Scientist: The target is a DUF2911 domain-containing protein from a Cytophagales bacterium, and the starting design is a 66-residue minibinder.

Target sequence: MHRTFTATLLLCLITLSAFAQEPLKPKQSPLDMRTYKFEDGTYMKVIYSRPHKRGREVFGELVPYDKIWRTGANQATELTITGPVWFGEQALAAGTYTVFSIPQKDQWTLILNGDLGQWGAFNYAQDQDVLRVTVPVVNTPESWEPFTIDFEQFENHVDMVLIWDRTKVAVSISQQEQ

Starting design: MSKEDKKELQRQFVDFIIDRVGEDKFDDMSQKEEEELYELYKKSKESDNPGEILEKIEEKLKKIFK

The predicted pose of the binder on its target:
Amino acid sequence: MHRTFTATLLLCLITLSAFAQEPLKPKQSPLDMRTYKFEDGTYMKVIYSRPHKRGREVFGELVPYDKIWRTGANQATELTITGPVWFGEQALAAGTYTVFSIPQKDQWTLILNGDLGQWGAFNYAQDQDVLRVTVPVVNTPESWEPFTIDFEQFENHVDMVLIWDRTKVAVSISQQEQ
Amino acid sequence: MSKEDKKELQRQFVDFIIDRVGEDKFDDMSQKEEEELYELYKKSKESDNPGEILEKIEEKLKKIFK
Repeated sequence: MHRTFTATLLLCLITLSAFAQEPLKPKQSPLDMRTYKFEDGTYMKVIYSRPHKRGREVFGELVPYDKIWRTGANQATELTITGPVWFGEQALAAGTYTVFSIPQKDQWTLILNGDLGQWGAFNYAQDQDVLRVTVPVVNTPESWEPFTIDFEQFENHVDMVLIWDRTKVAVSISQQEQ
Repeated sequence: MSKEDKKELQRQFVDFIIDRVGEDKFDDMSQKEEEELYELYKKSKESDNPGEILEKIEEKLKKIFK
């Protein structure tokens, strides 16, 4: 009686554990990281997931206009800066910030927010915003399949550029004077 | 709701959807679809009878991916 009950329970546990896991697949929106280092040693790092267009209409459809966007896929984009900078024309302290955005047809509002570890923008809280900057949209001659964030260096500043489909925006970032 | 409670709810929601449709289909969702599902999921956690709301979520997922 004791052994029969134990054997039955063990068989049930074995059958339950046989459920297959989902197969391992490449990520559709892989993680990416881009960096920049200023002459004074101030270092920037952006970490984001890169959604791909895959035949879809992006801004105005997949990503609606006039609504908070995670600025990527899956986890919200995060920017780390190790020293004080001008972000556009606004002072920004060293730190890590979530990068939200509000796409519009002719401009975007870029938002640096203190609430880290977000999935999407579901729990976006405006009272956690550190700064906002509005930047104009420039249309690209070619469609960019993956959403792309990168740093483009100029003589006295660097642009953080954001490009997807035929939409490009950029914010000027420069070292603060002592 | 505390900041930690909101992050836990978010993680539970993400796990809930991925379990039903997989990462690729979740990745394909429009932002509007994600937000509508999240609001339903949040309501299900506040409800004394969550099954009805969870059934609505299942129906909406079928419509999105049929």

What is the site like?

Colleague: It is mostly loops, where the target presents basic residues such as Arg54, Arg56 and Arg70, and a stretch from Asp115 to Asn123 containing the aromatic Trp119 and Phe122. Every structure and effect on binding here is a computational judgment, not a measurement.

Scientist: Take arginine in place of the binder's Lys7 and alanine in place of Val14. Lys7 bonds to the target's Asp115 and Leu116 backbone, and Val14 rests against its Trp119. Does the design bind better?

Colleague: No, it is predicted to be far worse, with no reliable pose. Alanine may be too small to cover Trp119, but the mutations aren't separated.

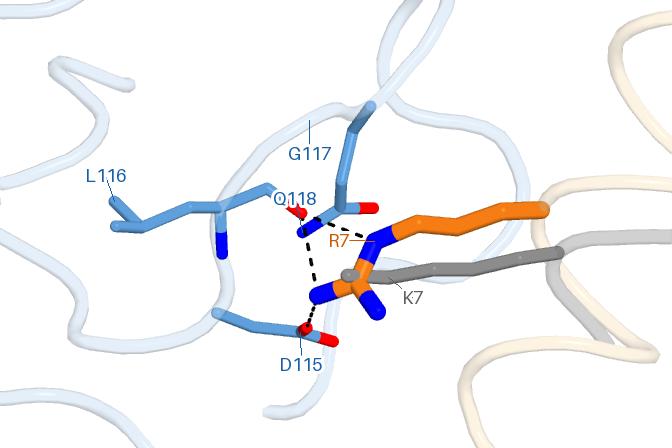
Arginine in place of Lys7 near target Asp115 and Leu116, with the old side chain gray, the new one orange and target residues blue. Only one of the repeated predictions is pictured each time, with dashes for its possible hydrogen bonds; some don't hold up in repeat predictions, and the text doesn't count them.

Scientist: Again from the start, how does alanine in place of Val14 fare with leucine in place of Lys6, which has a backbone hydrogen bond to the target's Asn123?

Colleague: It is predicted to fare far worse, again without a dependable pose. Suspicion falls on Ala14, which both designs share.

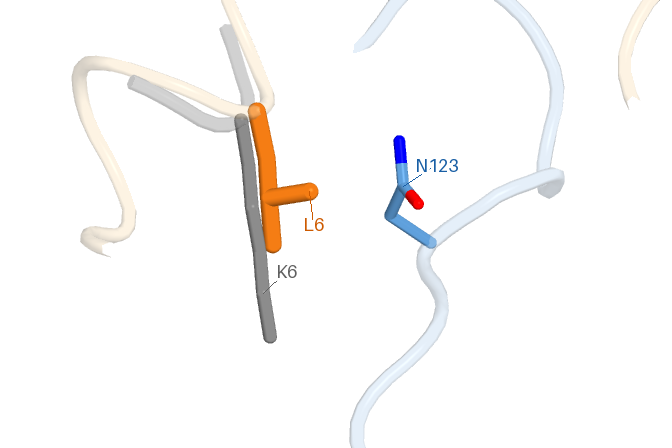
Leucine in place of Lys6, beside target Asn123.

Scientist: The binder's Asp28 forms salt bridges with the target's Arg54 and Arg56, while Glu34 pairs with its Arg70 and touches Phe122. With asparagine in place of both, how well does it bind?

Colleague: Probably far less well, and no convincing complex emerges. Amides keep the polarity but drop the charge, which may matter at either position.

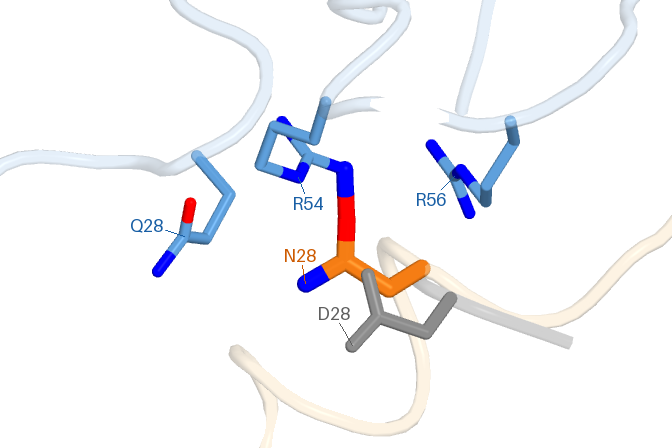
Asparagine in place of Asp28, with target Gln28, Arg54 and Arg56.

Scientist: Is binding better with glutamine in place of Asp28 and methionine in place of Glu34?

Colleague: No, the prediction is far worse, and the binder finds no settled position. These longer side chains are also neutral, so the same salt bridges are unavailable. The starting design remains the running best.

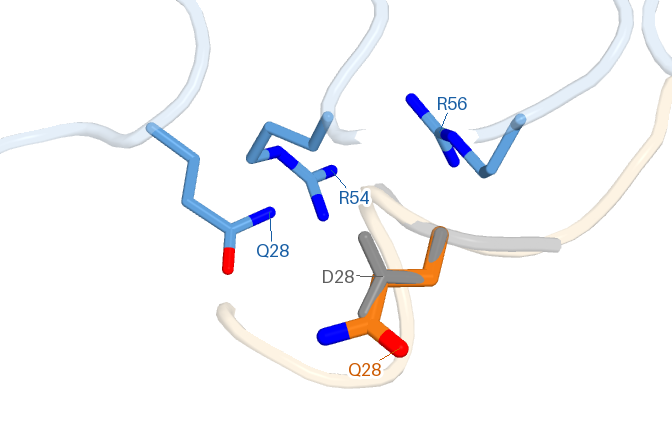
Glutamine in place of Asp28, laid onto the earlier pose, with target Gln28, Arg54 and Arg56.

Scientist: How does arginine in place of Lys7 fare with tyrosine in place of that arginine-pairing Asp28?

Colleague: It fares far better in the prediction and becomes the running best. Arg7 keeps the hydrogen bond to the target's Leu116 backbone but loses the Asp115 salt bridge. Tyr28 lies against the target's Arg54 and Arg56, plausibly because aromatic rings suit arginine's flat, charged end. Neither mutation earns sole credit, but position 28 evidently needn't be acidic.

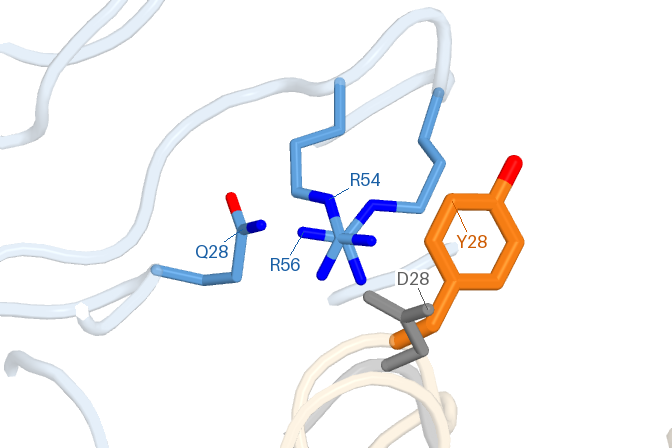
Tyrosine in place of Asp28, with target Gln28, Arg54 and Arg56.

Scientist: Now add leucine in place of Lys6, which here touches the target's Asn123, and lysine in place of Ser30, a loop residue against its Leu62. How well does that bind?

Colleague: Probably better, so both mutations carry forward. Leu6 still touches Asn123, while Lys30 keeps the Leu62 contact and gains a salt bridge to the target's Glu61, a plausible source of the gain. Since Arg7 and Leu6 are both tolerated, Ala14 looks more responsible for the earlier losses.

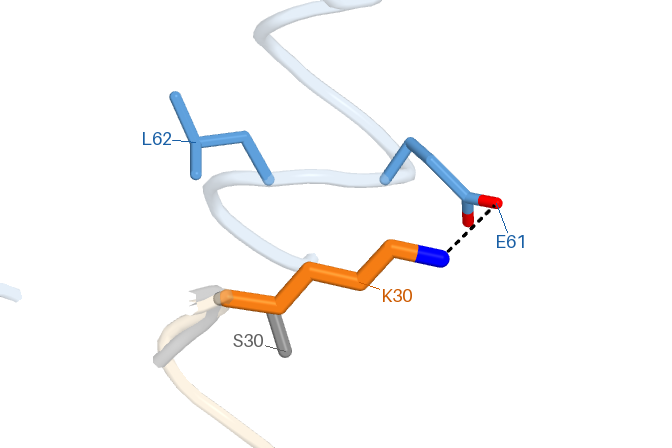
Lysine in place of Ser30, with target Glu61 and Leu62.

Scientist: The binder's Gln31 touches the target's Pro64 and hydrogen-bonds to the backbone at Leu62 and Ile68. Does tyrosine in place of Gln31, with aspartate in place of Tyr28 at the two arginines, bind better?

Colleague: No, it is predicted to be worse. Asp28 regains its salt bridges. Tyr31 reaches the target's Val63, Trp69, Arg70 and Gly72 but gives up Pro64 and Ile68. The ring may fit less well despite touching more, though it isn't tested alone.

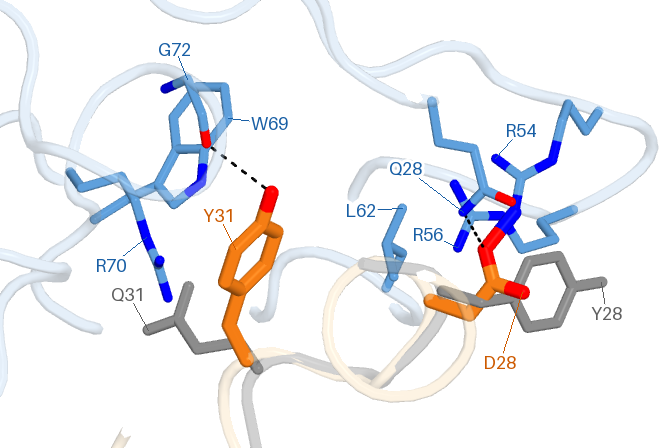
Tyrosine in place of Gln31 and aspartate in place of Tyr28, with target Arg54, Arg56, Leu62, Trp69 and Arg70.

Scientist: The binder's Met29 only grazes the target's Arg56 and Leu62, while Glu34 contacts its Arg70, Trp119 and Phe122. How does arginine in place of Met29 fare with aspartate in place of Glu34?

Colleague: Far worse than the running best, by prediction, with no trustworthy pose. Aspartate keeps the charge but may lack the reach, and Arg29 could be repelled by the target's Arg56.

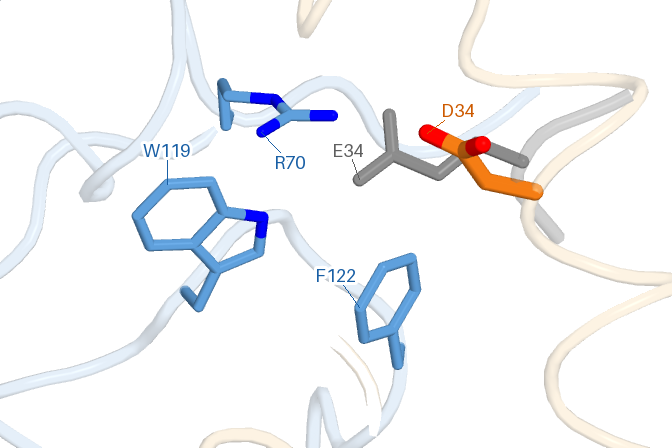
Aspartate in place of Glu34, laid onto the earlier pose, with target Arg70, Trp119 and Phe122.

Scientist: The binder's Glu23 pairs with the target's Lys27. After putting arginine in place of Glu23 and valine in place of Glu34, how well does it bind?

Colleague: Probably far less well. Arg23 switches to the target's Glu22. Val34 still touches Phe122 but cannot bond to Arg70 or Trp119. Every design replacing Glu34 has fallen sharply, suggesting that both its length and charge matter, though another mutation always comes along.

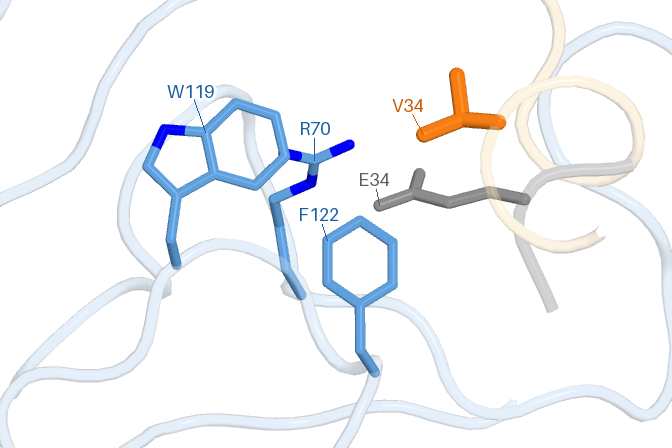
Valine in place of Glu34, with target Arg70, Trp119 and Phe122.

Scientist: Is binding better with leucine in place of Tyr28 and proline in place of Lys30, the partners of the target's arginine pair and Glu61?

Colleague: No, the modelled binding is worse. Leu28 keeps only a backbone hydrogen bond to Arg56, and Pro30 touches Leu62 without the Glu61 salt bridge. Either loss could explain it, and proline may also constrain the loop.

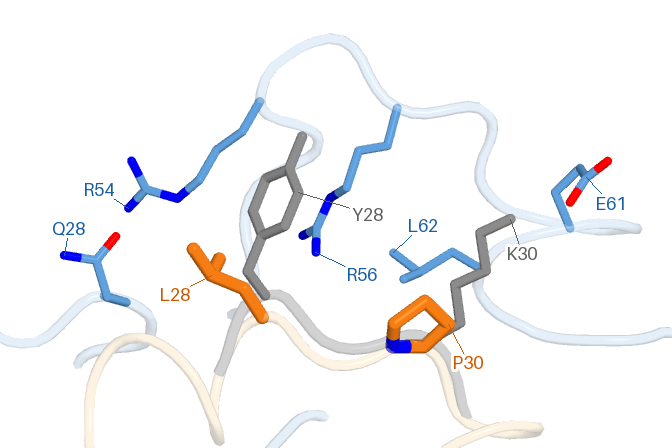
Leucine in place of Tyr28 and proline in place of Lys30, with target Arg54, Arg56, Glu61 and Leu62.

Scientist: The binder's Glu35 and Tyr38 both touch the target's Phe122. Glu35 also pairs with its Lys67, and Tyr38 hydrogen-bonds to its Asn123. How does aspartate in place of both fare?

Colleague: It is expected to fare far worse, and its placement is unresolved. Two short, charged side chains probably make poor cover for the Phe122 ring.

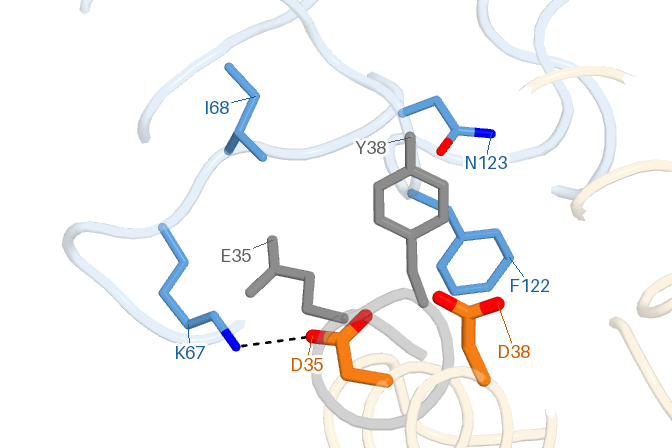
Aspartate in place of Glu35 and Tyr38, with target Lys67, Ile68, Phe122 and Asn123.

Scientist: Take lysine in place of Arg7, which bonds to the target's Leu116 backbone, and aspartate in place of Tyr28 at the arginine pair. How well does that bind?

Colleague: Probably about as well, so the running best stays. Lys7 keeps that bond, and Asp28 restores the salt bridges. This reverses the earlier large gain's mutations at no clear cost, which the contacts don't explain. Their benefit may shrink once Leu6 and Lys30 are present. It also points to Tyr31 as the likelier problem when that accompanies Asp28.

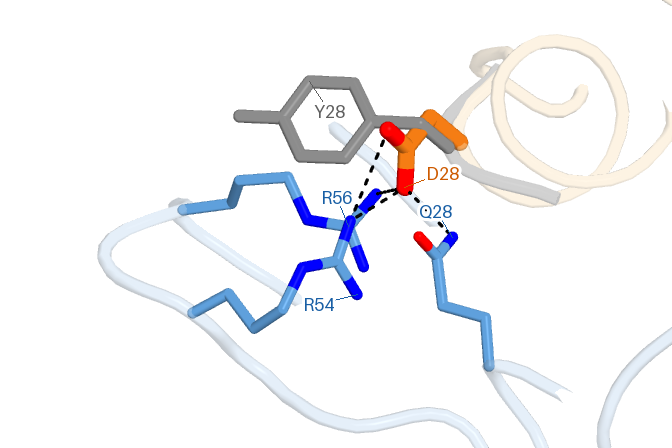
Aspartate in place of Tyr28, with target Gln28, Arg54 and Arg56.

Scientist: Does the design bind better with histidine in place of Arg7 and tryptophan in place of Val14, the residue against the target's Trp119?

Colleague: No, it is predicted to be far worse. His7 loses the Leu116 hydrogen bond and merely brushes the target's loop. Trp14 still touches Trp119 but may be too bulky. Either could be responsible.

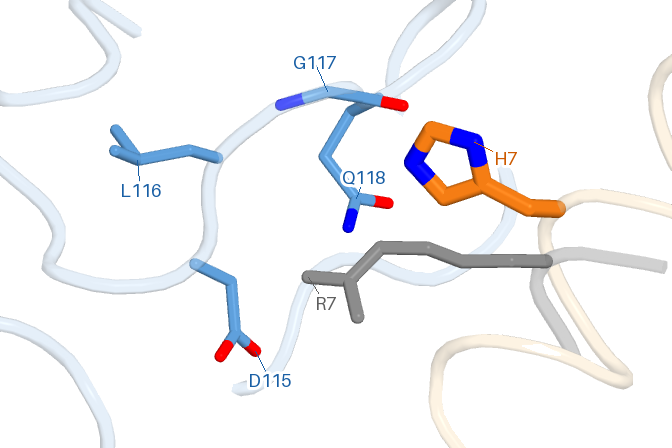
Histidine in place of Arg7, with target Asp115, Leu116, Gly117 and Gln118.

Scientist: The binder's Gln10 hydrogen-bonds to the target's Gln118 and Trp119 backbone, and touches its Asn123. How does glutamate in place of Gln10 fare?

Colleague: It fares better in the prediction and becomes the running best, with the credit going to this one mutation. Glu10 keeps its Trp119 contacts and hydrogen-bonds to Asn123 instead of Gln118, while the binder's Arg7 trades its Leu116 bond for packing against Gln118. A carboxylate is a strong hydrogen-bond acceptor, which may suit this loop.

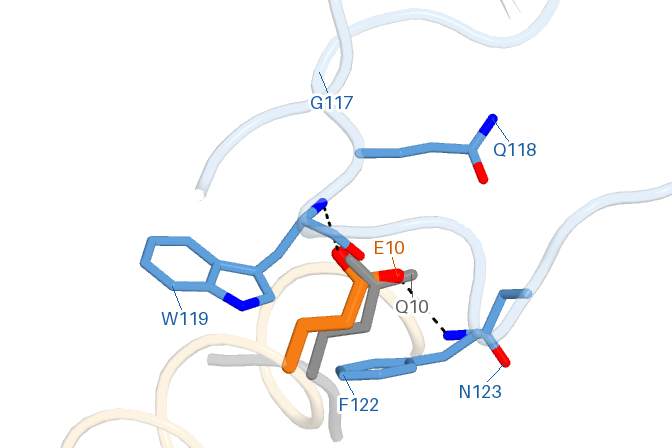
Glutamate in place of Gln10, with target Gln118, Trp119, Phe122 and Asn123.

Scientist: On that design, put aspartate in place of Tyr28 at the arginine pair, and threonine in place of Lys42, which hardly reaches the target's Asn123. How well does it bind?

Colleague: Probably about as well, so neither mutation is kept. Asp28 again pairs with both arginines, and Thr42 makes no lasting contact. Salt bridges and ring packing seem comparable at position 28 in this setting.

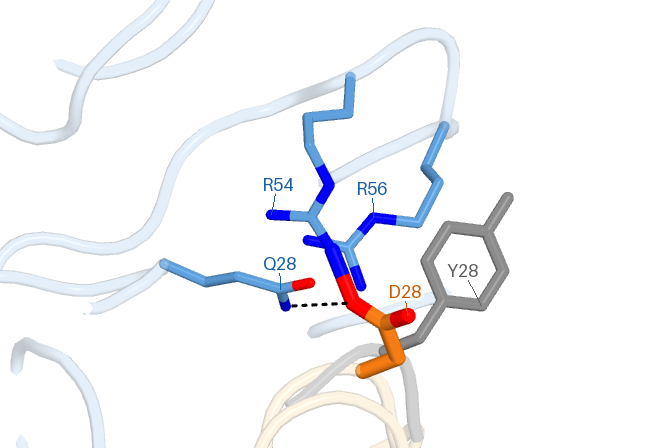
Aspartate in place of Tyr28, with target Gln28, Arg54 and Arg56.

Scientist: Which design is best overall?

Colleague: The one carrying Leu6, Arg7, Glu10, Tyr28 and Lys30. It is predicted to bind far better than the start, with a confidently modelled interface.

Final design: MSKEDLRELERQFVDFIIDRVGEDKFDYMKQKEEEELYELYKKSKESDNPGEILEKIEEKLKKIFK

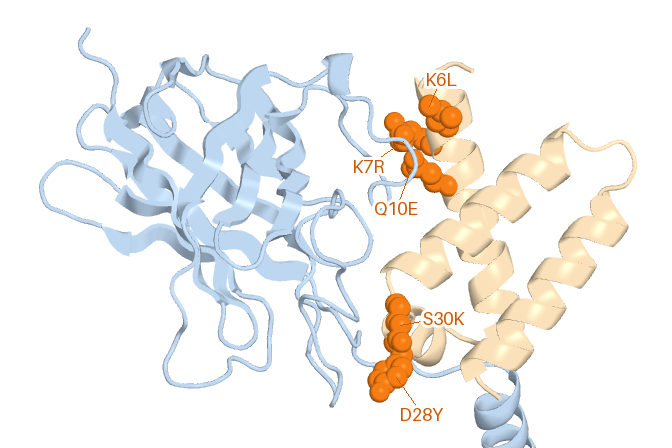
The final complex, with the target pale blue, the binder pale orange and side chains that differ from the start as orange spheres.

Scientist: What does this target want from a binder?

Colleague: The predictions favor covering its two exposed rings: Trp119 with the binder's Val14 and Phe26, and Phe122 with Phe13, Glu34, Glu35 and Tyr38. Around these, they favor glutamate at binder position 34 to reach Arg70 and Trp119, and at 10 to hydrogen-bond with the Trp119 backbone and Asn123. They also favor tyrosine or aspartate at 28 against Arg54 and Arg56, lysine at 30 facing Glu61, arginine or lysine at 7, and glutamine at 31.

They argue against replacing Glu34, shrinking or greatly enlarging Val14, shortening Glu35 and Tyr38 to aspartate, or putting tyrosine at 31. Only Glu10 is tested alone, so the other preferences are inferred from paired mutations or modelled contacts.